Reading the interface of a minibinder against an ArnR1-like protein

The starting design is a 94-residue minibinder that lays its second and third helices against a mostly helical surface of its target, an ArnR1-like winged helix-turn-helix domain-containing protein from unclassified Nitrososphaerota. All structures and binding changes described here are computed predictions, not experimental observations.

Target sequence: MLEGKLGALEIFESILVNLSGGPVRRTHLTHKANLDSRLATKHIGTLIELGLVTKLAREGSYFIATGKGRDFLEQYYELVKLVNSNRTVIID

Starting binder sequence: DDDDDDDFFDAFLDDDDGGDEAYRKWRRNMEDTFEKMRRLVKKWAPKSDPDTFDAYAELMFDIEEYYNEEMRRYDRAWERVERRRRRRRRRRRR

Binder helix 2 follows the target from K68 to N86, while helix 3 reaches target residues including K5, L9, F12, L50, V83 and I90. Each step makes a substitution in the baseline, the best binder so far.

Binder T52, in helix 3, only grazes target E49. What does T52N do?

The predicted effect is strongly negative, and the starting design remains the baseline. The variant cannot be placed reliably on the target. So faint a contact does not explain the loss, though asparagine may suit the binder's local fold less well.

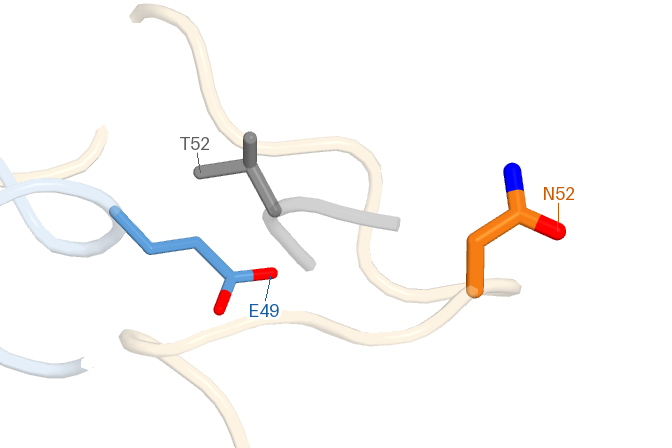
T52N near target E49, with the variant laid onto the earlier pose, the old side chain gray, the new one orange and the target residue blue. Dashes in these pictures mark polar contacts in a single prediction; only those that persist from model to model count as bonds in the text.

In helix 2, binder N29 rests against target L82. How does N29R fare?

It is predicted to be neutral and is not kept. Arginine rests against the same leucine, probably because its long aliphatic stem can stand in for the asparagine contact.

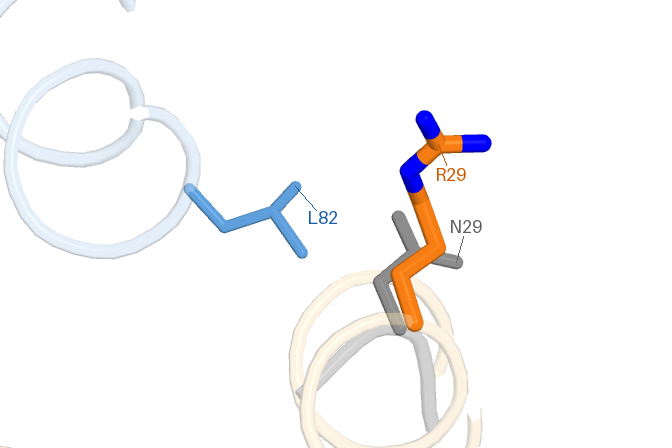
N29R beside target L82.

Binder R73, in helix 3, lies close to another positive charge, target R87. Does R73K make a difference?

The variant scores level with the baseline, so arginine stays. Lysine only brushes target I90, and since it is also positive, it may do little to relieve any repulsion.

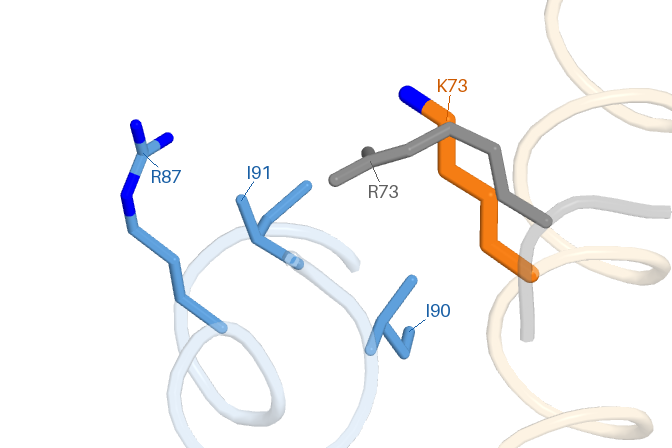
R73K with target R87, I90 and I91.

Next door, binder Y74 hydrogen-bonds to the backbone of target V83 and R87 and leans on target I90. What follows from Y74M?

The predicted effect is positive, and Y74M enters the baseline. Methionine gives up the hydrogen bonds and lies against target R87 and I90. A side chain less bulky than tyrosine may fit here more easily, and those bonds appear to be dispensable.

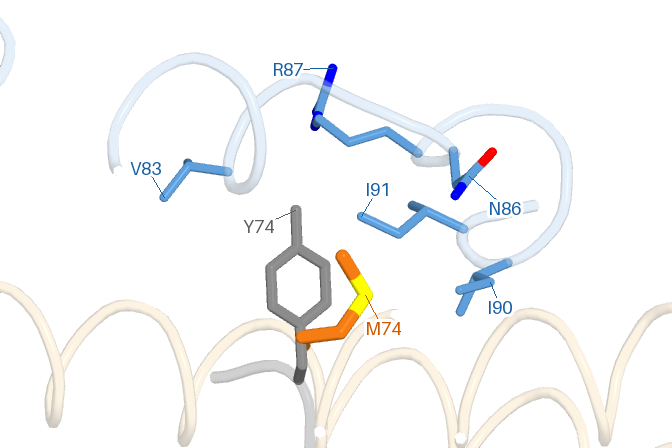
Y74M among target V83, N86, R87, I90 and I91.

Binder M37, in helix 2, nestles against target F72, Q75 and Y76. What happens with M37R?

It scores far below the baseline and is dropped. No dependable bound arrangement emerges. The likely cause is the cost of burying a charge in a largely aromatic patch.

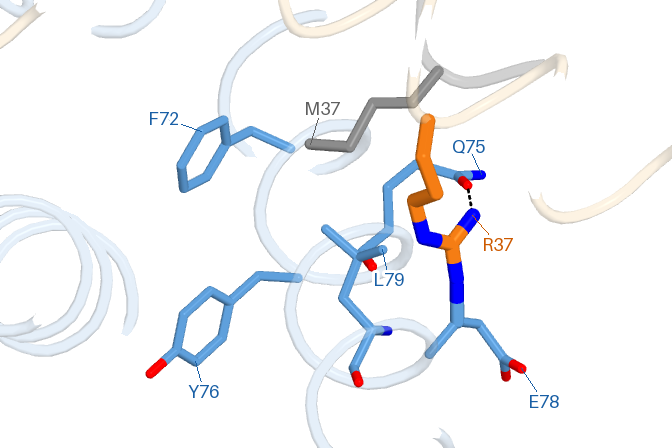
M37R with target F72, Q75, Y76, E78 and L79.

From helix 3, binder L59 meets target F12, L50 and F72. How does L59T compare?

It is predicted to be strongly deleterious, so leucine stays. The variant's position on the target becomes uncertain. Threonine is shorter and carries a hydroxyl, so it probably leaves this hydrophobic site underfilled while adding a polar group with no partner.

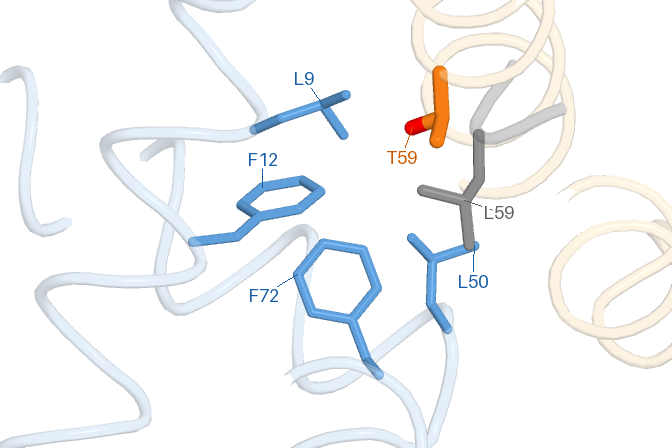
L59T with target L9, F12, L50 and F72.

In the current baseline, binder Y66 reaches from helix 3 to target L9, L79 and V83. What is the effect of Y66I?

The predicted effect is large and negative, and the substitution is rejected. Isoleucine merely skims target L6, L9, L79 and V83. Binder F8 gains a contact with target V89, but binder W26 loses its hydrogen bond to target L82, and binder M30 loses touch with target V83. Being hydrophobic is apparently not enough here without the reach of the ring.

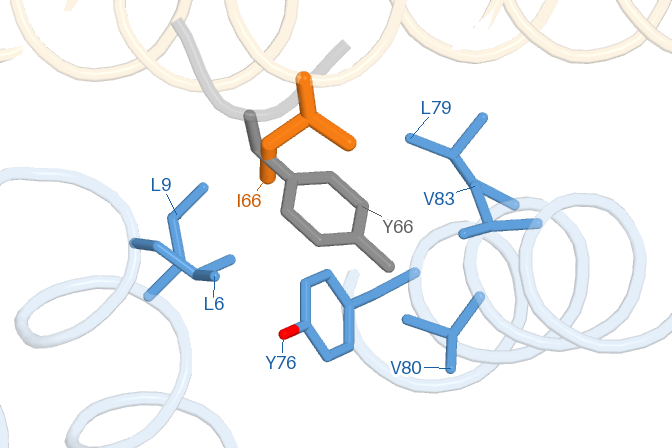
Y66I with target L6, L9, Y76, L79, V80 and V83.

Binder T33, in helix 2, sits against target E78, L79 and L82. Where does T33I land?

It scores below the baseline, which keeps threonine. Isoleucine touches the same residues, and binder M37 even adds a contact with target L79, so the contacts do not account for the drop. Perhaps a smaller, partly polar side chain is more comfortable beside the target's glutamate.

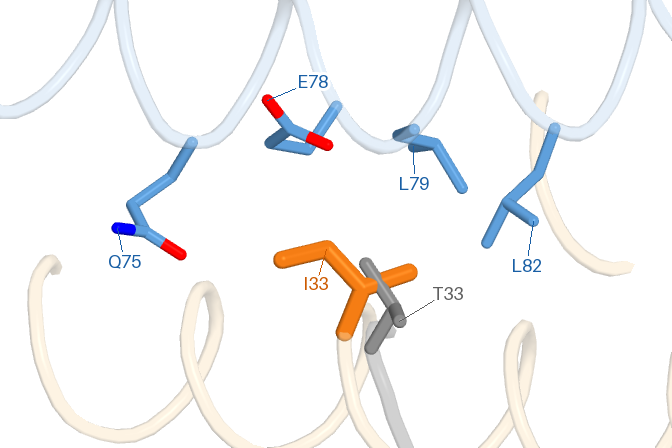
T33I with target Q75, E78, L79 and L82.

One turn along helix 2, binder K36 makes only glancing contact with target Q75. Does K36G matter?

It is predicted to be deleterious and is not carried forward. Glycine remains at the fringe of target Q75, while binder Y66 loses its contact with target V83. Glycine favors helices poorly, so it may loosen the framework that positions other interface residues.

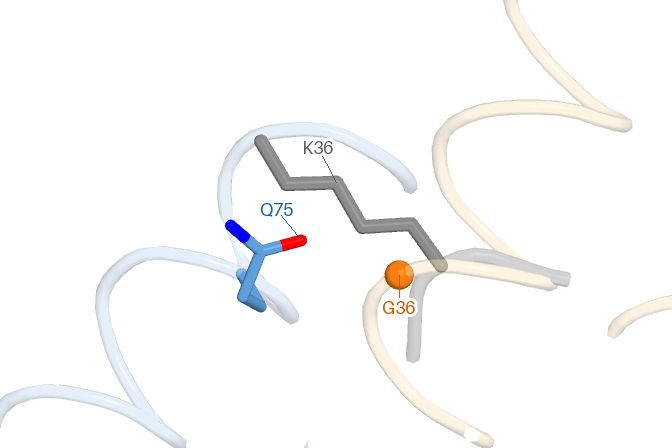
K36G beside target Q75.

Binder M37 still lies against target F72, Q75 and Y76. What does M37F bring?

It is predicted to be beneficial, and the baseline becomes M37F+Y74M. Phenylalanine keeps the same partners. Its broad, rigid ring probably fills the space by the target's aromatic side chains better than methionine does, and a preference for nonpolar packing would also explain the result with arginine.

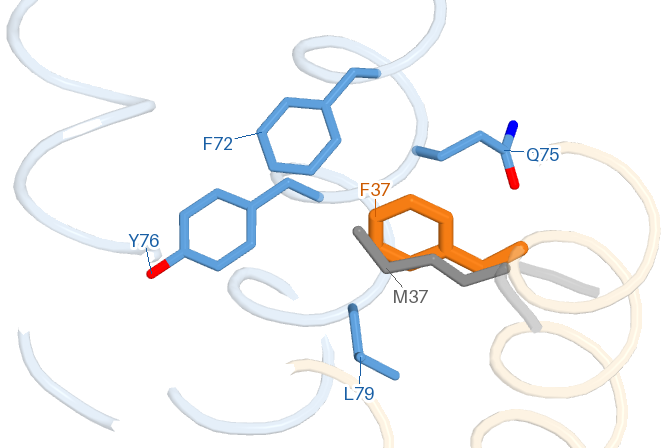
M37F with target F72, Q75, Y76 and L79.

Binder D3 sits in a loop near the N-terminus, with no lasting target contact. What comes of D3N?

The predicted effect is negligible, and the baseline stands. Asparagine likewise finds no stable partner, which probably explains why removing the charge matters little. Elsewhere, binder T52 settles against target E49, without evident benefit.

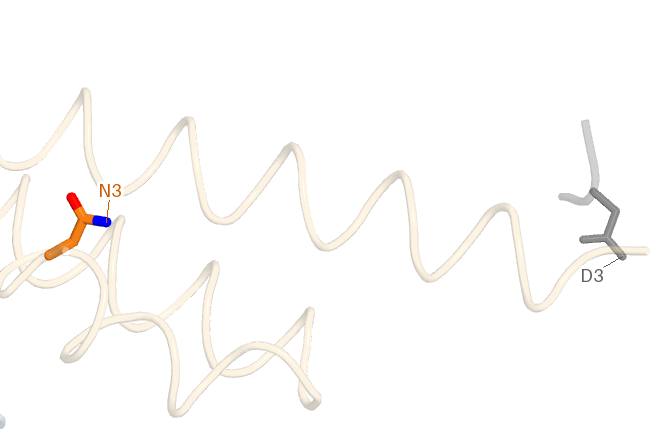
D3N with the old binder laid onto the new pose and no target residue near enough to draw.

Binder W44, in helix 2, covers target L52, K68 and F72. How does the design respond to W44D?

It scores far below the baseline, so tryptophan is retained. Aspartate holds no steady contact, and the binder shifts. Binder F37 picks up target L9 and L79, and binder L40 picks up target K68, but binder M30, T33 and A55 part from target V83, E78 and E49, respectively. A small, charged group presumably cannot replace the wide nonpolar face of tryptophan, even with a target lysine nearby.

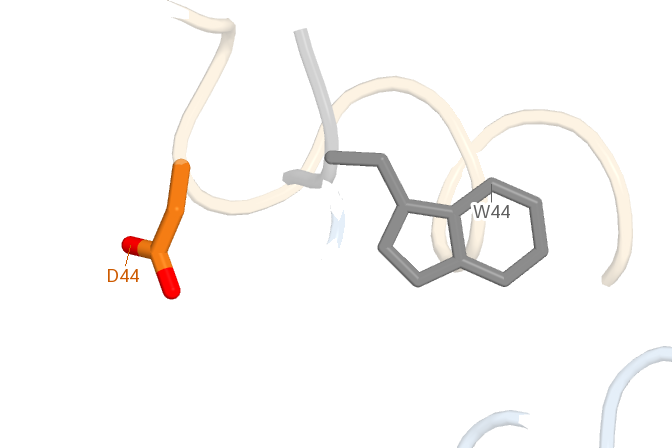
W44D with the old binder laid onto the new pose and no target residue close enough to show.

Binder D62, in helix 3, touches target K5 and L9. What does D62L change?

It is predicted to be neutral, so aspartate stays. Leucine contacts target A8 and L9, and binder W78 comes against target I90. The added nonpolar contact may simply offset the loss of an acidic group near target K5.

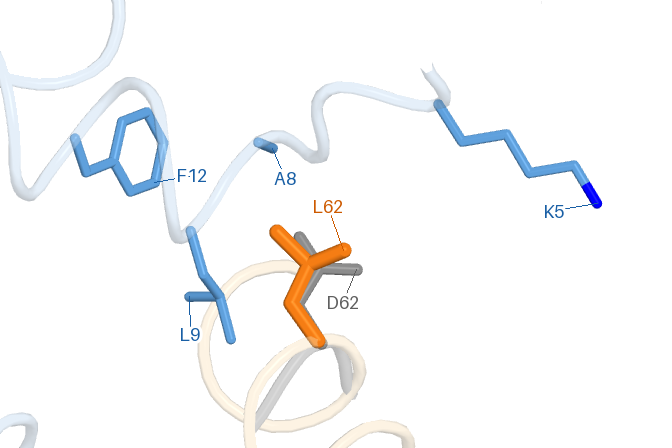
D62L with target K5, A8, L9 and F12.

Binder D6, in the N-terminal loop, has no consistent partner on the target. How does D6T score?

It scores about even with the baseline and is set aside. Threonine finds no regular partner either, suggesting that this part of the loop contributes little to the interface.

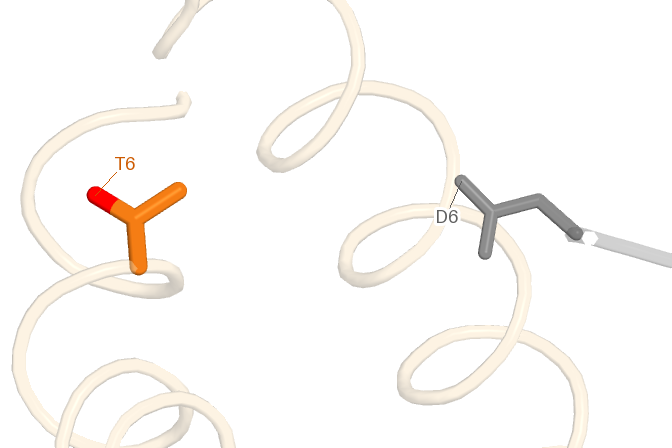
D6T with the old binder laid onto the new pose and no target residue within drawing range.

Binder M74 now rests on target N86 and I90. What is the result of M74H?

The predicted effect is neutral, and methionine is kept. Histidine lies against target V83 and N86. Two chemically different residues thus serve about equally, which fits the idea that being smaller than tyrosine matters more than any particular contact.

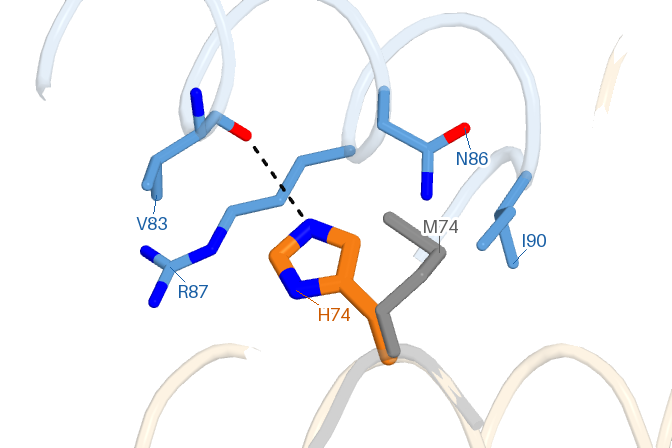
M74H with target V83, N86, R87 and I90.

Binder N29 still contacts target L82. What does N29L do there?

It scores on a par with the baseline and is not adopted. Leucine keeps that contact, and binder F8 gains one with target I90. With polar, charged and nonpolar residues all faring alike, this position probably lies on a tolerant rim of the interface.

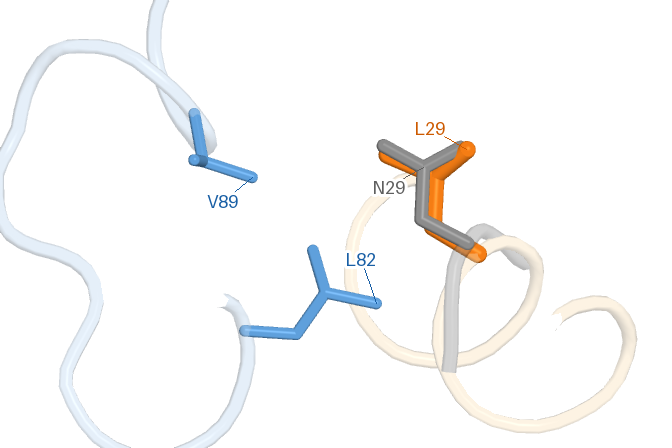
N29L with target L82 and V89.

The best design overall is M37F+Y74M. It scores far above the starting design, and its interface is predicted with confidence.

Final binder sequence: DDDDDDDFFDAFLDDDDGGDEAYRKWRRNMEDTFEKFRRLVKKWAPKSDPDTFDAYAELMFDIEEYYNEEMRRMDRAWERVERRRRRRRRRRRR

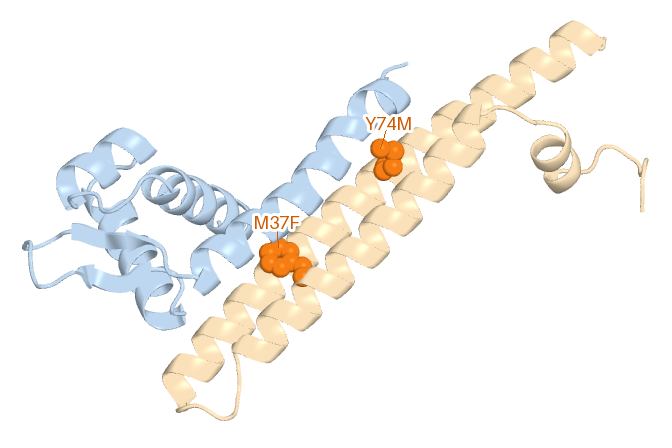
The final complex, with the target pale blue, the binder pale orange and the side chains that differ from the start, M37F+Y74M, as orange spheres.

The predictions favor a binder that covers this target's hydrophobic surface with large nonpolar side chains. Binder position 37 does best with phenylalanine against target F72 and Y76, position 44 with tryptophan over target L52, K68 and F72, position 59 with leucine against target F12, L50 and F72, and position 66 with tyrosine spanning target L9, L79, V80 and V83. At binder position 74, methionine is favored over tyrosine, and histidine does about as well as methionine. The final model also has binder W26 hydrogen-bonded to the backbone of target L82, binder M30 against target L79, L82 and V83, and binder E58 in a salt bridge with target K5, though no substitution tests these.

The predictions disfavor charge at binder positions 37 and 44, shorter branched side chains at 59 and 66, and glycine at helical position 36. They also favor keeping threonine over isoleucine at 33 and over asparagine at 52, for reasons the contacts leave open. Binder positions 3, 6, 29, 62 and 73 tolerate the substitutions tried, making them the likeliest places to adjust other properties without weakening predicted binding.